Client: My target is an HTH gntR-type domain-containing protein from Pseudomonadota: MSEPARPVYLKLRDMIAAAIMDGRYAEGAMLPSVRAFAAEQGANPLTVAKAYQQFQSDGLVAVQRGVGMYVTKGAADKLRTAERQAFLSGEWPEIKARMQRLRIDPAALLTQESA

The starting minibinder is: MSEEDKKEEAQILYELNKAYINGDDKELLKIAKKLLKWQYKMFGIEEDFEEDLKLVSDEEIIKEAKSDFENDPEFREAVREGIEIVLNQ

Modelled complex:
């Protein structure tokens, strides 16, 4: 690991986002409490609260006082759309440029899927 | 979230950035705790903050705050937006 690890907050956010997009946290389902999720992931509760607050701020979860957070209607689609756009605009151009530099043919990669 | 809450966050982020740029770890720690407490307040679980704080060392808080500046472009954008809010009063 020659580079610093991605901040724990971002790892937790990515994990929660993936769970929502994959349906492991269904729309209308409750997320674990801050402390419960921290215990499950071996993370501190301060970092979990930070990640949860961003989902709340982005409208992807709703807070019910005294109970916890619920996944909002449409959250998975909103996340998928945002993640697809971020990938295509941010990561894909760099990957494409590298493939061109390395003379990698996408069609050849597709024929190699059988590993 | 009220405009007053957004202004409070922006002020905290402004101060956090100043502490980070100055390399003042004691000030960075102090302001990082303010931000974390603000986040607990927004959830309505502020009464849990001090107990949860016991689970995290000061060194870890400093390390995570520095990592957010150094490795999290979205955090840096939030800081920039917070500074704009403070300066555009």
């Amino acid at each position: 690991m020659s580079e610093p690890a991605r901040p724990v907050y971002l790892k937790l956010r990515d994990m929660i986002a993936a769970a929502i997009m994959d349906g492991r946290y269904a729309e209308g389902a409750m997320l674990p409490s801050v402390r419960a999720f921290a215990a499950e992931q071996g993370a501190n509760p301060l970092t979990v609260a930070k990640a949860y607050q961003q989902f709340q701020s982005d409208g992807l979860v709703a807070v019910q006082r005294g109970v916890g957070m619920y996944v909002t209607k449409g959250a998975a689609d909103k996340l998928r759309t945002a993640e697809r756009q971020a990938f295509l605009s941010g990561e894909w151009p760099e990957i494409k440029a590298r493939m061109q530099r390395l003379r990698i043919d996408p069609a050849a990669l597709l024929t190699q899927e059988s590993a | 979230m009220s405009e007053e809450d957004k202004k409070e966050e922006a002020q905290i982020l402004y101060e956090l950035n100043k502490a980070y740029i100055n390399g003042d770890d004691k000030e960075l720690l102090k302001i990082a705790k303010k931000l974390l407490k603000w986040q607990y307040k927004m959830f309505g679980i502020e009464e849990d903050f001090e107990e949860d704080l016991k689970l995290v060392s000061d060194e870890e808080i400093i390390k995570e705050a520095k990592s957010d500046f150094e490795n999290d472009p979205e955090f840096r954008e939030a800081v920039r937006e917070g500074i704009e809010i403070v300066l555009n009063q």

How does it sit on the target?

Consultant: All the structures and binding effects here are computed, and none is measured. Binder L36, Y40, F49 and V56 gather around target L46, while binder F43 lies against a patch that includes target Y52, Q53 and M69. Binder D52, D68 and E74 form salt bridges with target R35, K50 and R13, respectively. Each trial is compared with the baseline, meaning the best design so far.

Client: Does the D68L variant bind more tightly than the starting design?

Consultant: No, it is predicted to bind far less tightly. D68, in binder helix 4, pairs with target K50. Leucine has no charge to offer that lysine, which may explain the loss, but the variant cannot be placed reliably, so its contacts are unknown. D68 stays.

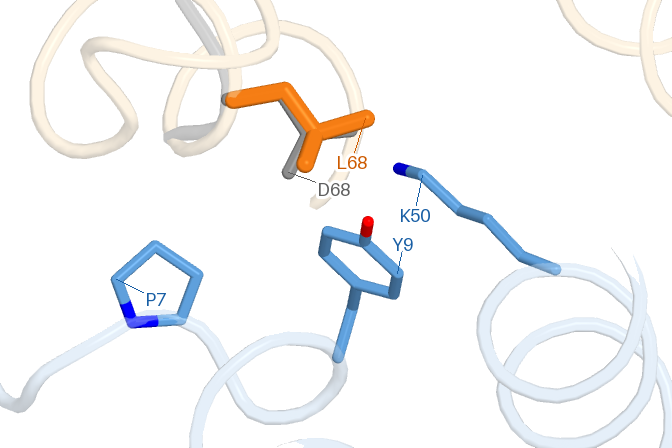
D68L laid onto the starting pose, with the old side chain gray, the new one orange, and target P7, Y9 and K50 blue. Only one of the repeated predictions is pictured each time, with dashes for its possible hydrogen bonds; the description keeps to bonds found in a majority of the models.

Client: Can you help me understand how E60M affects recognition of the target?

Consultant: Predicted recognition looks essentially the same. E60, in binder helix 4, hydrogen-bonds to target N44, which methionine only grazes. Meanwhile, binder E51 gains a salt bridge to target R35 and binder I61 meets target L46, perhaps compensating. The baseline keeps E60.

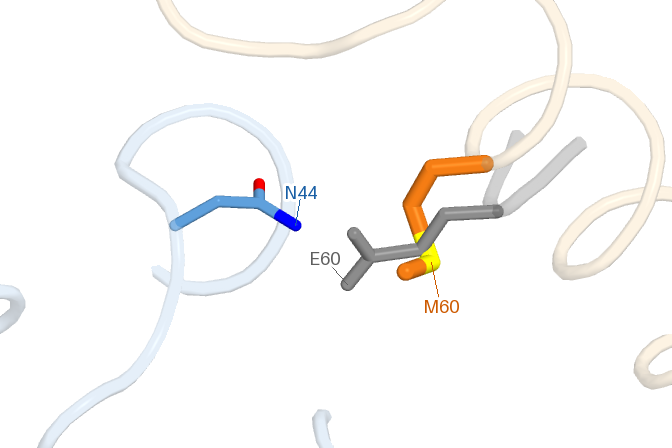
E60M beside target N44.

Client: Would S67I tighten or loosen the grip?

Consultant: Tighten it, according to the prediction. Serine in binder helix 4 scarcely reaches target P7, whereas isoleucine rests against it. A larger nonpolar side chain plausibly suits the proline ring. Binder I61 also gains contact with target L46. S67I is carried forward in the new baseline.

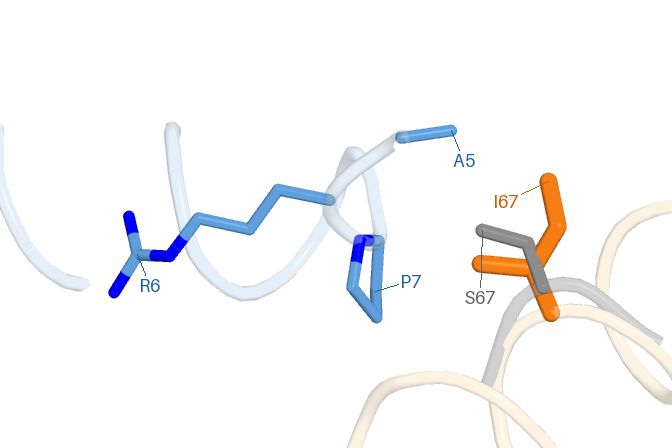
S67I with target A5, R6 and P7.

Client: Does I67V improve complementarity at the interface?

Consultant: No, predicted binding is about unchanged. Valine is one carbon smaller but still lies against target P7, and binder E64 gains a hydrogen bond to target T47. Either branched, nonpolar residue seems adequate for this target loop. I67 stays.

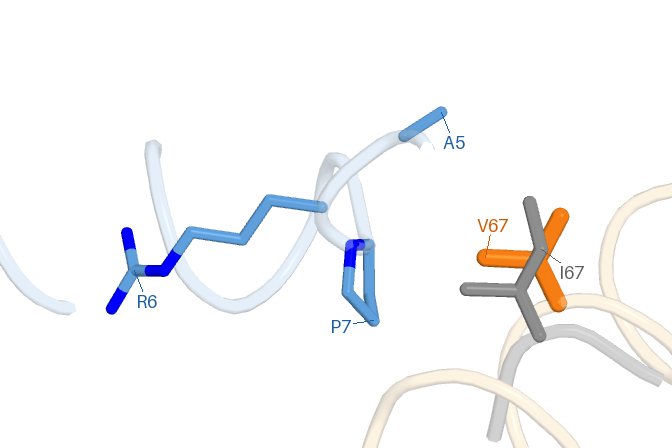
I67V with target A5, R6 and P7.

Client: Does the Y40F variant bind more tightly than the baseline?

Consultant: No, far less tightly in the prediction. Y40, in binder helix 2, touches target L46 and A49 and hydrogen-bonds to the backbone of target P45. Phenylalanine preserves the ring contacts but lacks the hydroxyl for that bond. This suggests the hydroxyl matters in this baseline, and Y40 stays.

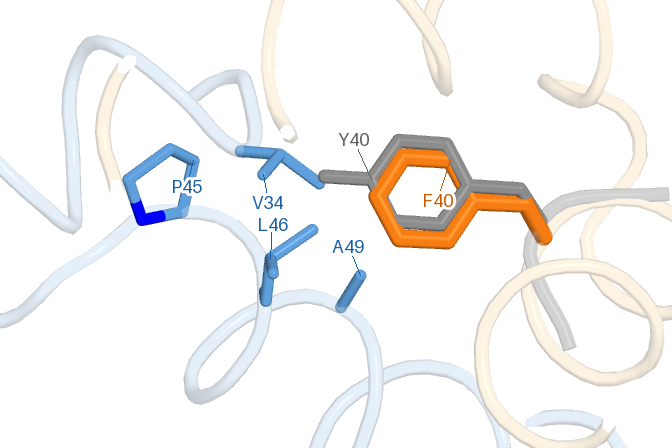
Y40F among target V34, P45, L46 and A49.

Client: What does V56Y do to recognition?

Consultant: Recognition is expected to suffer. V56 sits in a binder loop against target N44 and L46. Tyrosine keeps those contacts and adds a hydrogen bond to target T47. However, binder Y40 and E60 lose their hydrogen bonds to target P45 and N44, and binder I61 leaves target L46. The bulky ring may unsettle its neighbours. V56 stays.

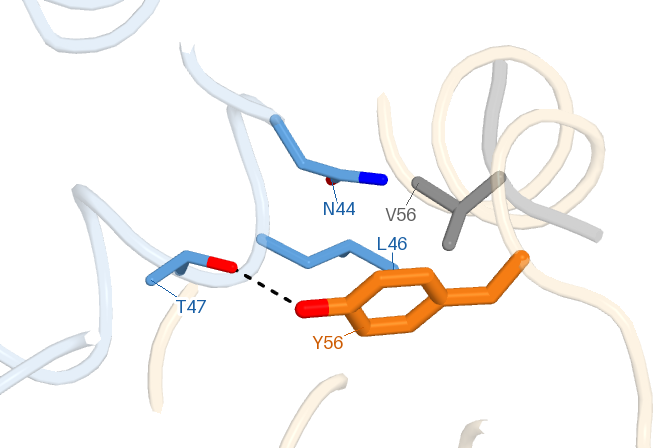
V56Y near target N44, L46 and T47.

Client: Would V56L tighten or loosen the grip?

Consultant: Loosen it, the prediction says. Leucine still meets target N44 and L46, but binder Y40, E60 and I61 lose the same contacts as with tyrosine. New packing by binder W38, Q39 and F43, seen in both variants, apparently cannot compensate. Even a modest increase in size seems unwelcome, so valine remains.

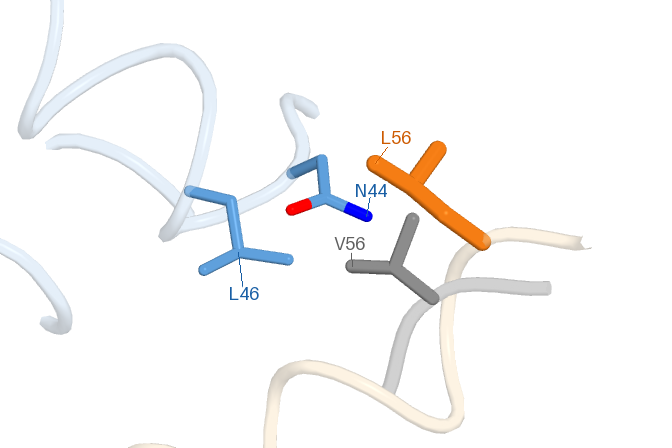
V56L near target N44 and L46.

Client: Does F43H improve the fit at the interface?

Consultant: No, computed binding worsens. In this baseline, F43 of binder helix 2 lies against target Y52, Q53, Q56, V63 and M69. Histidine loses V63 but hydrogen-bonds to target Q56 and the backbone of target A49 and Q53. Binder Y40 also loses its bond to target P45, and binder I61 its contact with target L46. Added hydrogen bonds evidently need not pay for other losses. The mutation is dropped.

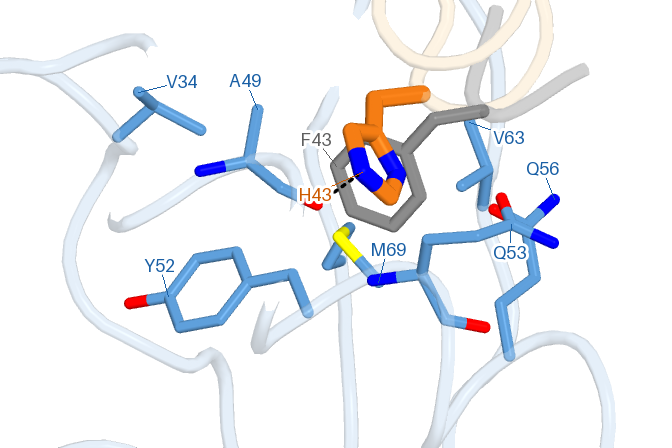
F43H among target V34, A49, Y52, Q53, Q56, V63 and M69.

Client: Does the F49V variant hold the target more tightly?

Consultant: No, it is predicted to hold far less tightly. F49, in binder helix 3, presses against target L46. Valine may be too short to fill the ring's place in that hydrophobic cluster, though there is no dependable model of the variant complex to confirm this. F49 stays.

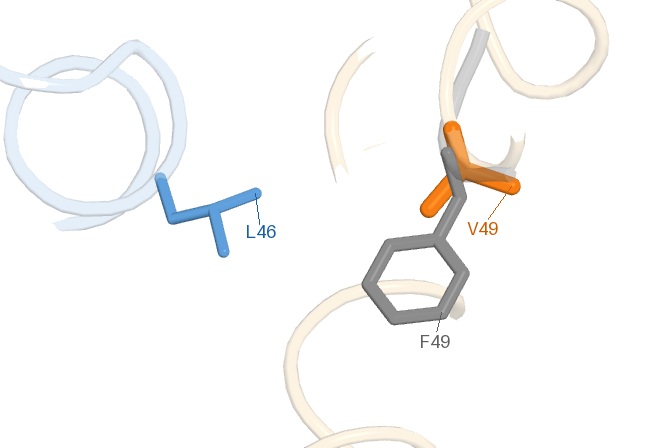
F49V beside target L46.

Client: How does F43E affect recognition?

Consultant: Predicted recognition improves. Glutamate keeps the contacts with target Y52, Q53 and M69, gives up Q56 and V63, adds A49, and hydrogen-bonds to the Q53 backbone. Binder W38 and Q39 settle against target Q53, and binder E74 bonds to target Q54.

Yet binder Y40 and E60 lose their hydrogen bonds, and binder I61 leaves target L46. A flexible polar side chain may suit this patch, but histidine makes similar contacts and fares worse, so the contacts do not fully explain the gain. The baseline becomes F43E/S67I.

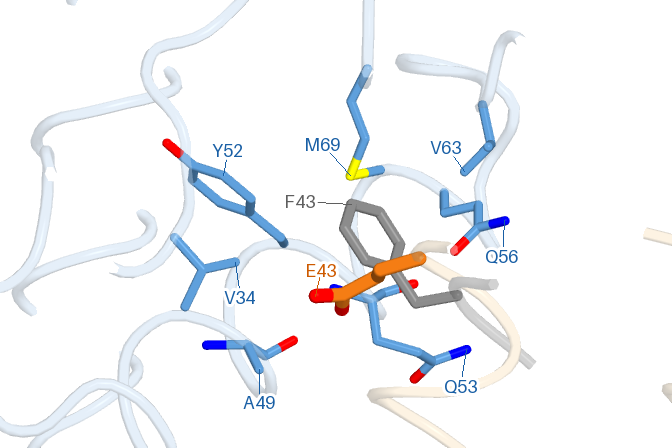
F43E among target V34, A49, Y52, Q53, Q56, V63 and M69.

Client: Would D52E tighten or loosen the grip?

Consultant: Loosen it greatly, by the prediction. D52, in binder helix 3, touches target P45 and forms a salt bridge with target R35. Glutamate keeps the proline contact but loses the bridge, and binder D48 loses its own bridge to R35. Binder Y40 regains its backbone bond, apparently to little benefit. Since the charge is unchanged, the extra carbon probably misplaces the carboxylate. D52 stays.

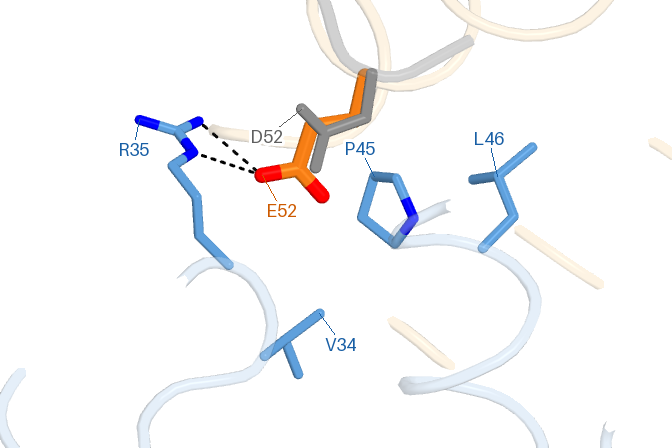
D52E with target V34, R35, P45 and L46.

Client: Does Q39E improve complementarity?

Consultant: No, modelled binding is essentially unchanged. Either residue in binder helix 2 rests against target K50 and Q53. An acid near a lysine might seem attractive, but no salt bridge appears. Q39 stays.

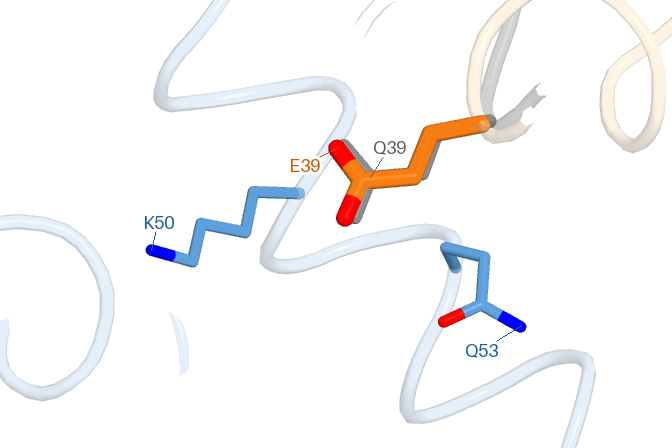
Q39E beside target K50 and Q53.

Client: Does the V56K variant bind more tightly than the baseline?

Consultant: No, predicted binding is weaker. Like tyrosine, lysine retains target N44 and L46 and adds a hydrogen bond to target T47. Binder N71 loses contact with target A5, and binder E74 its bond to target Q54. Every replacement tried here is larger than valine, which suggests limited room at this binder loop. V56 stays.

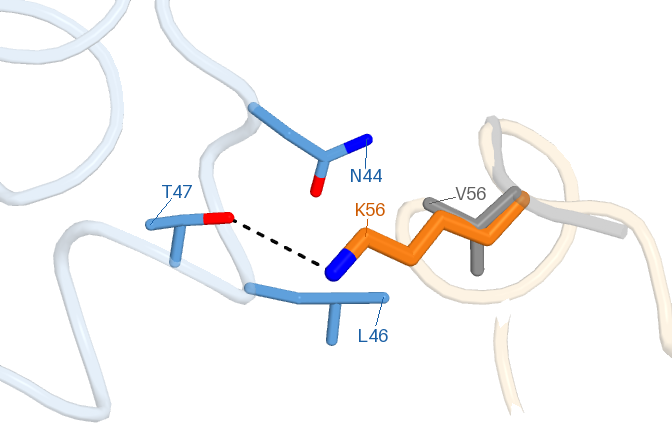
V56K near target N44, L46 and T47.

Client: What is the effect of L36H on recognition?

Consultant: Recognition is predicted to improve. Histidine in binder helix 2 lies against target L46, as leucine does. Binder I61 regains contact with L46, while binder E74 loses its bond to target Q54. The flat ring may fit the cluster better, but the contacts offer no clear cause. The baseline becomes L36H/F43E/S67I.

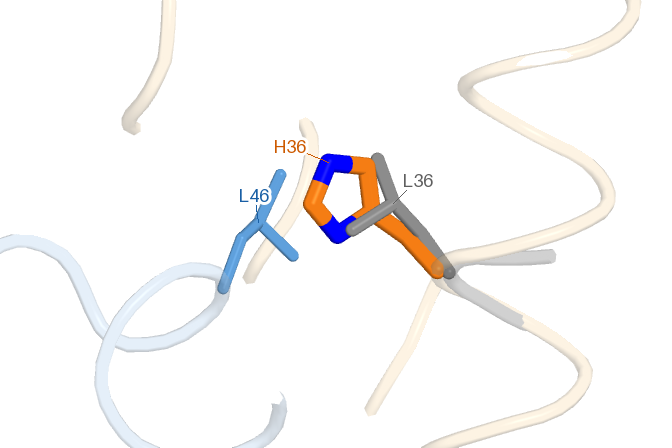
L36H beside target L46.

Client: Would I61L tighten or loosen the grip?

Consultant: Likely neither, going by the prediction. I61, in binder helix 4, sits against target L46, whereas leucine only brushes it. That contact therefore seems dispensable, which cautions against crediting it for the gain from L36H. I61 stays.

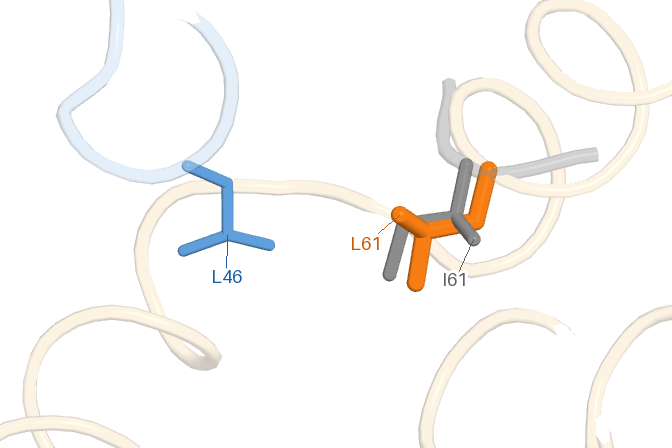
I61L beside target L46.

Client: Does Q39N make the interface more complementary?

Consultant: No, computed binding is about the same. The shorter amide keeps target Q53 and trades target K50 for A49. Together with Q39E, this suggests the position tolerates similar polar side chains. Q39 stays.

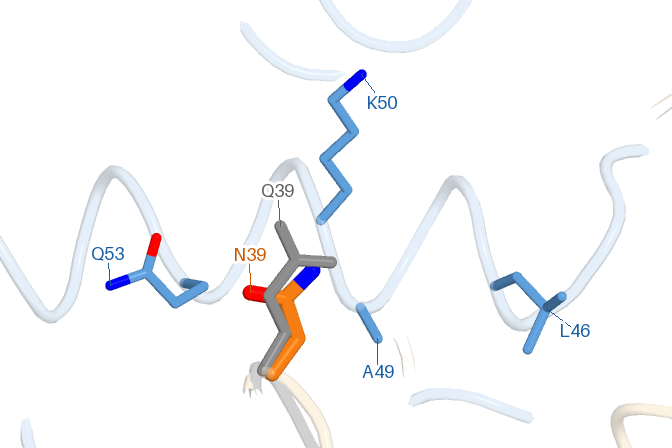
Q39N with target L46, A49, K50 and Q53.

Client: Which design is best overall?

Consultant: L36H/F43E/S67I, which is predicted to bind far better than the start, with a confidently modelled interface. Its sequence is: MSEEDKKEEAQILYELNKAYINGDDKELLKIAKKLHKWQYKMEGIEEDFEEDLKLVSDEEIIKEAKIDFENDPEFREAVREGIEIVLNQ

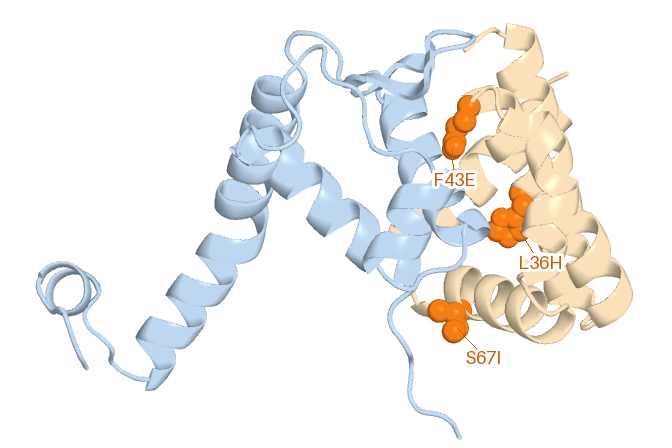
The whole final complex, with the target pale blue, the binder pale orange and the L36H/F43E/S67I side chains as orange spheres.

Client: What does this target want from a binder?

Consultant: The predictions favor a close fit around target L46, with histidine at binder position 36, tyrosine at 40, phenylalanine at 49 and a compact valine at 56. The case for the Y40 hydroxyl comes from an earlier baseline, as its bond to target P45 is absent from the final model.

Around that cluster, they favor aspartates at binder positions 52 and 68, facing target R35 and K50. They also favor isoleucine or valine at binder 67 against target P7, and glutamate over phenylalanine or histidine at binder 43, beside target Y52 and Q53. Binder positions 39, 60 and 61 tolerate the mutations tried.

They argue against enlarging binder V56, shrinking F49, removing the Y40 hydroxyl, lengthening D52 or making D68 hydrophobic. A conserved charge or a new hydrogen bond is no assurance of good predicted binding, so judge each mutation along with what happens to its neighbours.